# Fitting a nanobody to the strands and loops of an Ig-like domain

A binding site built largely from β-strands poses an awkward chemical problem when oily and aromatic side chains lie among polar and charged ones. A binder must cover the former without stripping the latter of water and leaving them unpaired. The site here, on a FlgD/Vpr Ig-like domain-containing protein from a candidate division KSB1 bacterium, presented such a mixture.

Target sequence: MRYQISEQGIVSLKIYNLLGQEVKLLLEKKQAPGVYSLKWNGMNNLGLSVPSGVYFLSIEVKNDKGVVFSQIKKMTLLR

Starting nanobody (VHH): QVQLVESGGGLVQPGRSLRLSCAASGYTISDYLVAWYRQAPGKQRELVASIYDADLTYYADSVKGRFTISRDNGKNTVYLQMNSLKPEDTAVYYCNVIPPSYWGQGTQVTVSS

Computed backbone of the complex, before any changes:
């Protein structure tokens, strides 16, 4: 999965299911502007595999003024 | 910050229908996973239905076949059509994006004879 950061800030990457439940926290740290790549191995926060289906990558960038970027990307997990 | 405003609730008899509206400002709602939730007195808020696009929807088992979630991107609005209402559907209904932003006041639905 590729994502682009236009402003420096704390970047949060999380996976959600259709029920709105957080499946995985992939990354939460400060990142400079740039293009990044990250993989999700289909496991939840407990390290357990999740079922095949549709999931959502949430991308959020936060600085001292609050959230400055937010995006959702649909993805399909096939097993 | 997203602002979502719920409307369309009311008092109806069992077996009747209501359509709830969730109007968005500050978002292009078509870019988001949107859900309706409900909370009855003394109970936890529960997800009722969610929608990402016309072909990607989810319904709780308790409402499947009776409720339909849809959206009108031209009006930046998501709807919940509630048919065959039952007393157990009585609750305050909320809409939100996923992951959730701030919760609004909701709209009261009361099903009573």
């Amino acid at each position: 999965m590729r994502y682009q950061i236009s402003e420096q800030g704390i970047v949060s990457l999380k996976i959600y299911n259709l029920l709105g439940q957080e499946v995985k926290l992939l990354l939460e740290k400060k990142q400079a502007p740039g293009v990044y790549s990250l993989k999700w191995n289909g496991m939840n926060n407990l390290g357990l595999s999740v079922p095949s289906g549709v999931y959502f990558l949430s991308i959020e960038v936060k600085n001292d003024k609050g959230v400055v970027f937010s995006q959702i990307k649909k993805m399909t997990l096939l097993r | 910050q997203v602002q979502l405003v719920e409307s369309g609730g009311g008092l109806v008899q069992p077996g009747r229908s209501l359509r709830l509206s969730c109007a968005a400002s500050g978002y292009t709602i078509s870019d988001y996973l949107v859900a309706w939730y409900r909370q009855a007195p003394g109970k936890q808020r529960e997800l009722v239905a969610s929608i990402y696009d016309a072909d990607l929807t989810y319904y709780a088992d308790s409402v499947k076949g009776r409720f339909t979630i849809s959206r009108d991107n031209g009006k930046n609005t998501v709807y919940l059509q509630m048919n065959s209402l039952k007393p157990e559907d009585t609750a305050v209904y909320y809409c939100n994006v996923i992951p959730p932003s701030y919760w609004g006041q909701g709209t009261q639905v009361t099903v009573s004879s």

All structures and binding effects described here were computed, and none was measured experimentally. Residues are numbered sequentially along each chain, without an antibody numbering scheme.

Initially, the binder's Leu33 in CDR1, Leu47 in the framework, and Ser50, Tyr52, Leu56 and Tyr58 in CDR2 gathered around the target's Leu18, Leu19 and Phe56. From CDR3, Ile98 and Pro99 met target Tyr16.

## Round 1: D31E

The binder's Asp31, in CDR1, only grazed target Ile72. The D31E variant showed essentially unchanged predicted binding and was not kept. Glutamate made the same marginal contact, so lengthening the side chain while keeping its charge apparently added little.

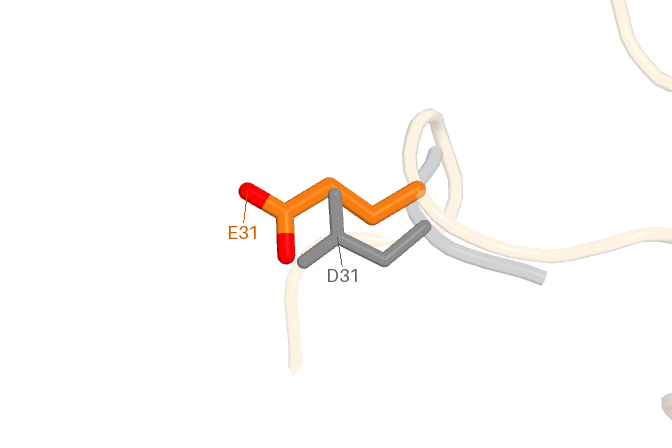
Close-up of D31E, with the old side chain gray and the new one orange; target residues, blue in other close-ups, are too distant to be drawn. In every panel, a dashed line is a polar contact in that particular model; the description keeps to bonds found in a majority of the models.

## Round 2: L56Q

In CDR2, Leu56 rested against the target's Leu18, Val54 and Phe56. The predicted effect of L56Q on binding was unfavorable, and leucine stayed. The variant could not be placed reliably on the target. Glutamine is close to leucine in size, but its amide probably found these three hydrophobic neighbors a poor substitute for water.

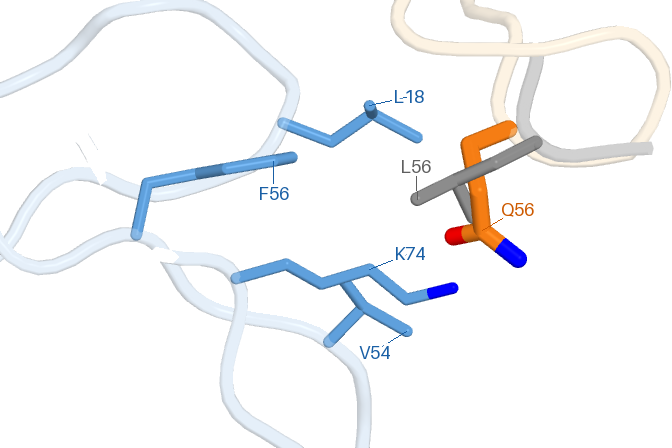
L56Q, with target Leu18, Val54, Phe56 and Lys74.

## Round 3: A54P

The binder's Ala54, also in CDR2, had no consistent contact with the target. Incorporating A54P was not predicted to alter affinity appreciably, so the starting design stood. Proline made no lasting contact either, and the loop seemed to tolerate its more restricted backbone.

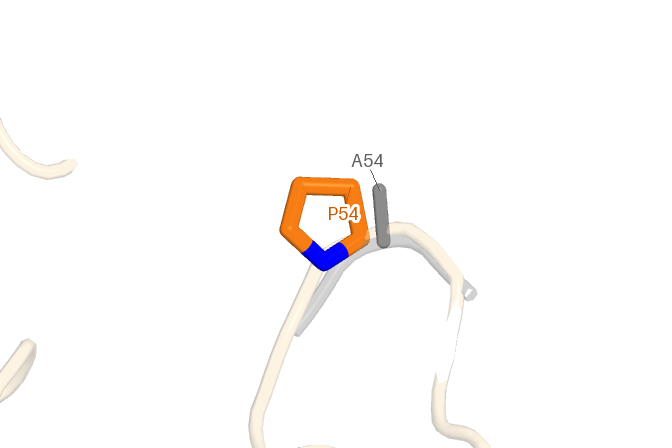
A54P, with no target residue near enough to be drawn.

## Round 4: Y52H+I98R

The binder's Tyr52 lay against target Phe56 and Lys74, while its Ile98 touched target Tyr16 and Gly20. Y52H+I98R probably impaired binding, according to the prediction, and was dropped. No dependable bound structure emerged. A smaller, more polar ring at 52 or a charge at 98 could each have disturbed hydrophobic packing.

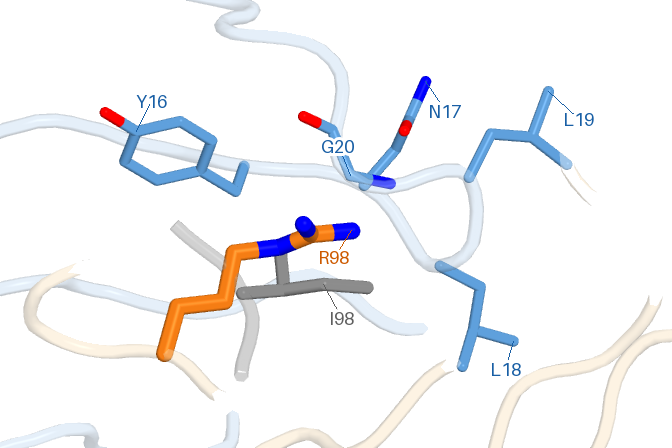
I98R, with the variant laid onto the earlier design's pose, beside target Tyr16, Asn17, Leu18, Leu19 and Gly20.

## Round 5: Y52L+I98V

The same binder residues, Tyr52 on target Phe56 and Lys74 and Ile98 on target Tyr16 and Gly20, next became smaller hydrophobic ones. The Y52L+I98V variant showed poorer predicted binding and was set aside. Its placement was uncertain, but the result suggested that oiliness alone was insufficient: size or shape mattered at one or both positions.

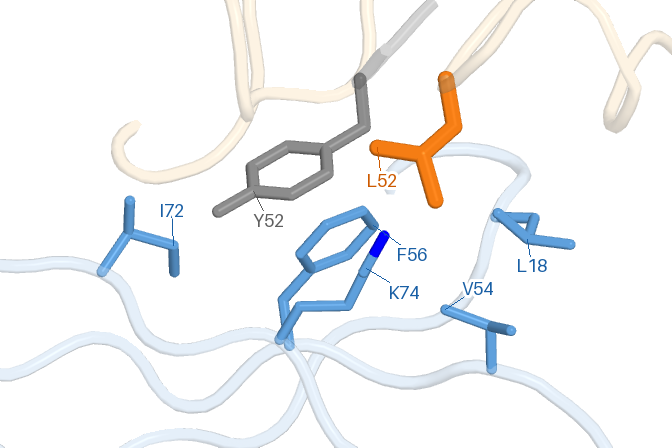
Y52L, with target Leu18, Val54, Phe56, Ile72 and Lys74.

## Round 6: L33Y+D53E+L56M

The binder's Leu33 and Leu56 both touched target Leu18 and Phe56, with Leu56 also reaching target Val54. Binder Asp53 brushed target Lys74. The computed effect of L33Y+D53E+L56M on binding was unfavorable, and none was retained. Tyrosine might have crowded the hydrophobic patch, but with three mutations and no trustworthy complex, the cause remained open.

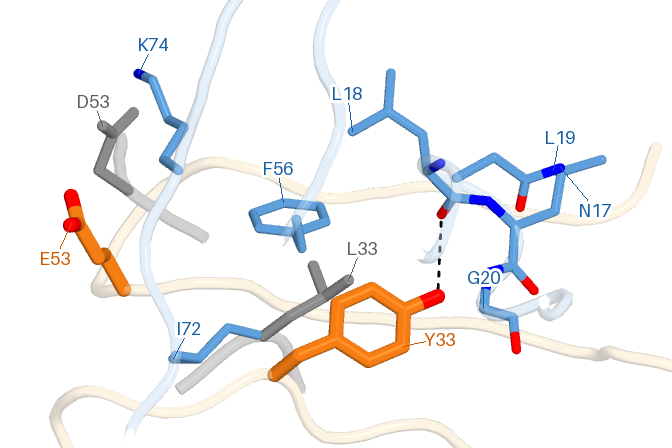
L33Y and D53E, with target residues including Leu18, Phe56, Ile72 and Lys74.

## Round 7: Y58A

Tyr58 in CDR2 leaned on the target's loop residues Leu18 and Leu19. Incorporating Y58A was predicted to boost affinity, and this became the best design so far. Alanine still touched both leucines, while binder Leu33 lost contact with target Leu18. The ring appeared dispensable in this setting, although the contacts did not explain the gain.

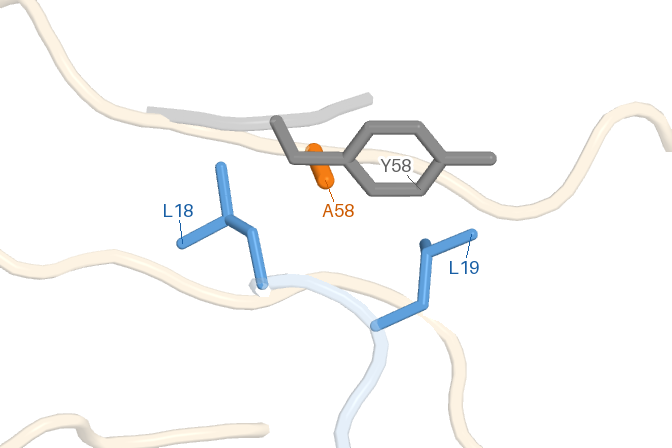
Y58A, beside target Leu18 and Leu19.

## Round 8: Y32R

In CDR1, Tyr32 made only glancing contact with target Ile72. Y32R probably improved binding, as modelled, and was carried forward with Y58A.

Arginine hydrogen-bonded to both the backbone and the side chain of target Ser70. Its long reach and multiple donor groups likely turned a marginal position into a polar anchor. The surroundings shifted too: binder Pro99 traded target Tyr16 for Ser70 and Gln71, binder Leu56 picked up target Phe56, and binder Ala58 let go of target Leu19.

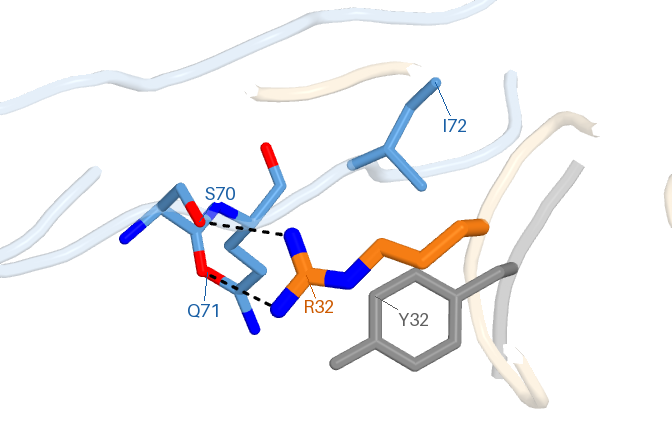
Y32R, with target Ser70, Gln71 and Ile72.

## Round 9: I98L

Ile98 in CDR3 still sat against target Tyr16 and Gly20. The I98L variant showed about the same predicted binding as the best design so far and was not adopted. Leucine kept the Tyr16 contact but lost Gly20. The two isomers differ only in where they branch, and either seemed adequate beside the target's ring.

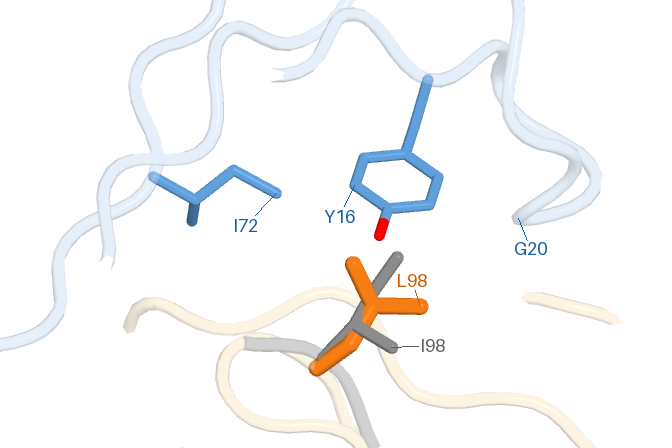
I98L, with target Tyr16, Gly20 and Ile72.

## Round 10: D31E+I98L

Two earlier mutations returned together, at binder Asp31, which skimmed target Ile72, and binder Ile98, which met target Tyr16 and Gly20. The predicted effect of D31E+I98L on binding was favorable, and both were kept.

Glu31 still scarcely reached Ile72, and Leu98 rested on Tyr16, so the contacts offered no explanation. Each mutation had looked neutral alone, although D31E had been tried on an earlier design. Small effects may have added up.

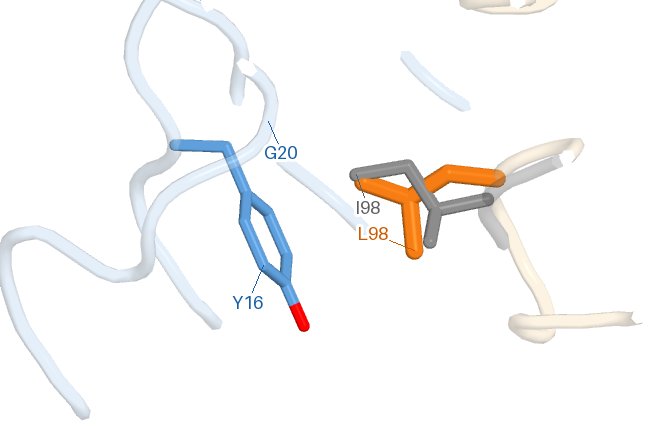
I98L, beside target Tyr16 and Gly20.

## Round 11: L98D

The binder's new Leu98 lay against target Tyr16. Incorporating L98D was predicted to reduce affinity sharply, so leucine remained. No reliable bound arrangement was found. Aspartate branches much like leucine but is charged, and burying a carboxylate beside an aromatic ring would probably cost hydration while giving up hydrophobic packing.

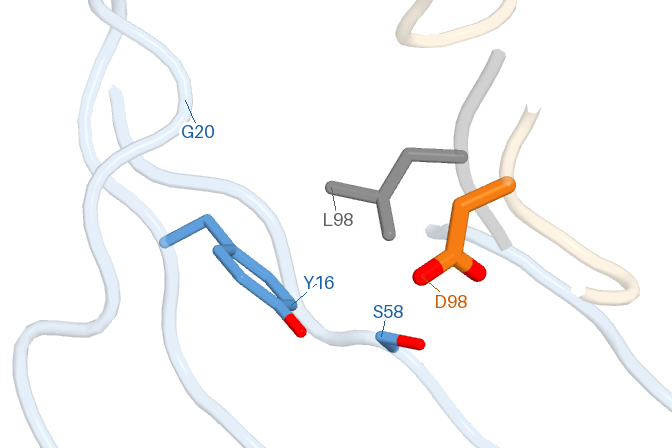
L98D, with target Tyr16, Gly20 and Ser58.

## Round 12: S101R

Ser101 in CDR3 had no stable partner on the target. By the prediction, S101R probably improved binding, and it joined the best design so far. Arginine formed a hydrogen bond to the backbone of target Gly20, while binder Leu33 lost contact with target Phe56. As at binder position 32, the likely benefit was a long donor reaching a backbone carbonyl, an interaction that needs no acidic partner.

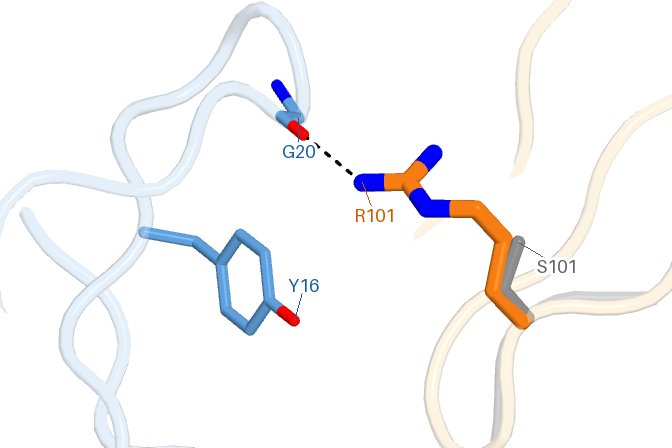
S101R, with target Tyr16 and Gly20.

## Round 13: R32K+R101S

The binder's Arg32 hydrogen-bonded to target Ser70, and its Arg101 to the backbone of target Gly20. The R32K+R101S variant showed far poorer predicted binding, and both arginines stayed.

Lys32 merely brushed target Ser70 and Ile72, and Ser101 had no persistent contact, though binder Leu33 regained target Phe56. Lysine thus preserved the charge without reproducing the bonds of arginine's guanidinium group. Losing both anchors plausibly explained the drop, but their shares could not be separated.

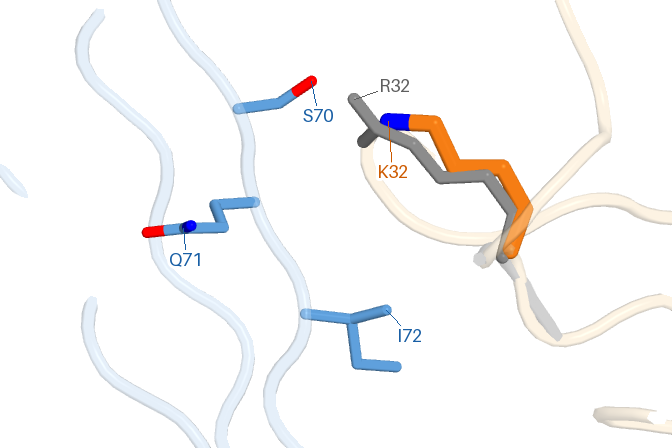
R32K, with target Ser70, Gln71 and Ile72.

## Round 14: Y52F+A54P+A58Y

Within CDR2, Tyr52 touched target Phe56 and Lys74, Ala54 lacked a regular partner, and Ala58 touched target Leu18. The computed effect of Y52F+A54P+A58Y on binding was favorable, and all three were carried forward.

Phe52 kept both contacts without the hydroxyl, Pro54 remained uninvolved, and the restored Tyr58 covered target Leu18 and Leu19. Binder Asp53 gained a salt bridge with target Lys74, while binder Pro99 stopped packing against target Ser70. A subtle adjustment of CDR2 may have favored the bridge, but no single mutation could take credit. Removing Tyr58 had helped earlier, so its value either depended on its neighbors or was masked by them.

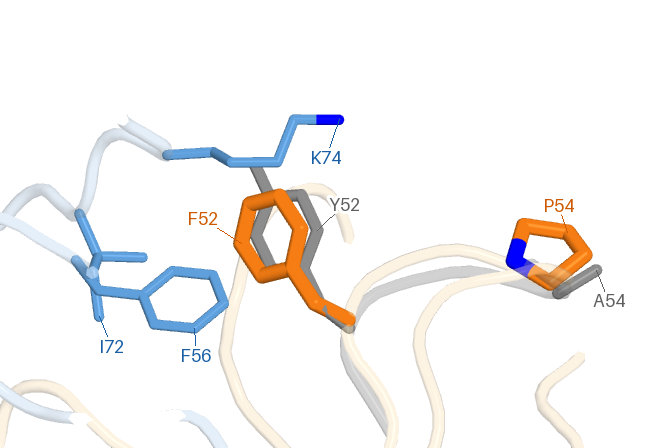
Y52F and A54P, with target Phe56, Ile72 and Lys74.

## Round 15: L98F

Binder Leu98, resting on target Tyr16, was next exchanged for an aromatic residue. Incorporating L98F was predicted to reduce affinity greatly, and it was rejected.

Phenylalanine reached target Ser58 and Ile72 as well as Tyr16. Some other contacts formed, but the binder's Leu33, Pro99 and Pro100 lost target Leu18, Ser58 and Glu60, respectively. The larger ring probably displaced its neighbors, a reminder that one side chain can touch more while the whole interface fits less well.

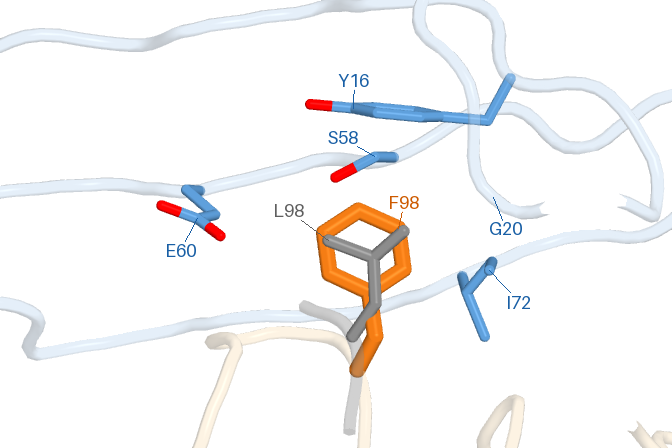
L98F, with target Tyr16, Gly20, Ser58, Glu60 and Ile72.

## Round 16: F52I+D53Y+P100V

Binder Phe52 lay against target Phe56 and Lys74, binder Asp53 paired with that lysine, and binder Pro100 touched target Glu60, Val67 and Ser70. F52I+D53Y+P100V probably impaired binding severely, judging by the prediction, and was discarded. The variant had no convincing placement. It gave up an aromatic contact, a salt bridge and a backbone constraint at once, and any of these could have mattered.

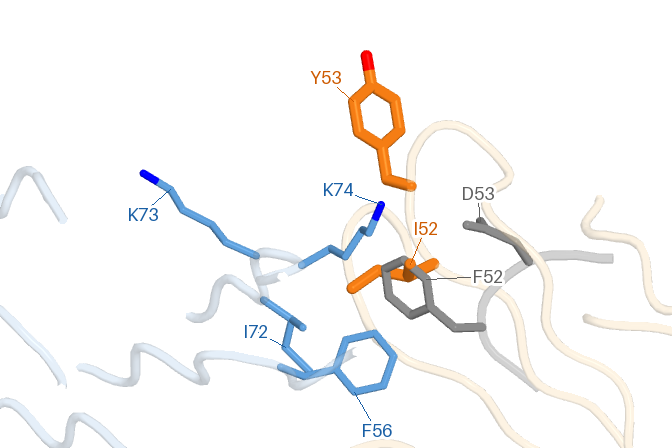
F52I and D53Y, with target Phe56, Ile72, Lys73 and Lys74.

## Round 17: S50T+L98F

The binder's Ser50 hydrogen-bonded to the backbone of target Leu18, and its Leu98 touched target Tyr16. The S50T+L98F variant showed poorer predicted binding and was not kept.

Threonine preserved the hydrogen bond. Phe98 again spread onto target Ser58 and Ile72, while binder Pro99 lost target Ser58 and Gln71, and binder Leu33 shifted from target Leu18 to Phe56 and Ile72. Crowding was again the likely problem. The decline was milder than with L98F alone, but S50T was never tried by itself.

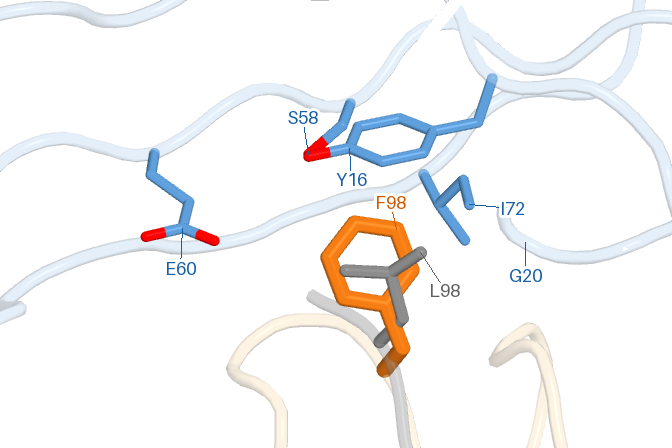
L98F, beside target Tyr16, Gly20, Ser58, Glu60 and Ile72.

## Round 18: F52K

The ring of binder Phe52 contacted target Phe56 and Lys74. The predicted effect of F52K on binding was strongly unfavorable, so phenylalanine stayed.

Lysine touched target Phe56 and Ile72, and binder Tyr37 gained a hydrogen bond to the backbone of target Leu19. However, binder Asp53 lost its salt bridge, and the binder's Ser50 and Leu33 both parted from target Leu18. Replacing a ring with a positive charge near target Lys74 probably unsettled this whole region.

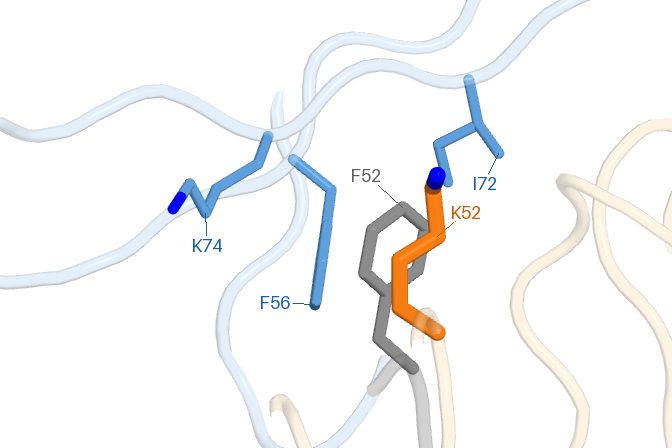
F52K, with target Phe56, Ile72 and Lys74.

## The final design

The overall best design came from round 14 and carried D31E+Y32R+Y52F+A54P+I98L+S101R, with position 58 back at its original tyrosine. It was predicted to bind far better than the start, and its interface was modelled with confidence.

Final sequence: QVQLVESGGGLVQPGRSLRLSCAASGYTISERLVAWYRQAPGKQRELVASIFDPDLTYYADSVKGRFTISRDNGKNTVYLQMNSLKPEDTAVYYCNVLPPRYWGQGTQVTVSS

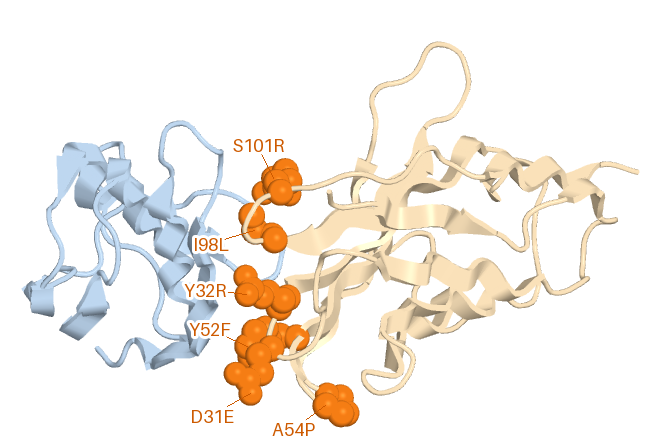
The whole final complex, with the target pale blue, the binder pale orange and the side chains that differ from the start as orange spheres.

## What this target wants from a binder

The predictions favored hydrophobic cover for the target's Leu18, Leu19 and Phe56, supplied by the binder's Leu33, Leu47, Phe52, Leu56 and Tyr58. Binder position 52 did best with phenylalanine or tyrosine, whereas position 58 accommodated alanine as well as tyrosine. Against target Tyr16, position 98 suited a medium aliphatic side chain, leucine or isoleucine. The binder's Pro99 and Pro100 covered the area around target Glu60 and Ser70.

Around this packing, the predictions favored well-placed polar partners: binder Arg32 for target Ser70, and binder Arg101 for the backbone of target Gly20. The best design also paired binder Asp53 with target Lys74, and the hydroxyl of binder Ser50 with the backbone of target Leu18, though neither position was mutated alone. The binder's Glu31 and Pro54 had no clear interface role.

The predictions argued against glutamine at binder position 56, lysine at 52, aspartate or phenylalanine at 98, and giving up both arginines together.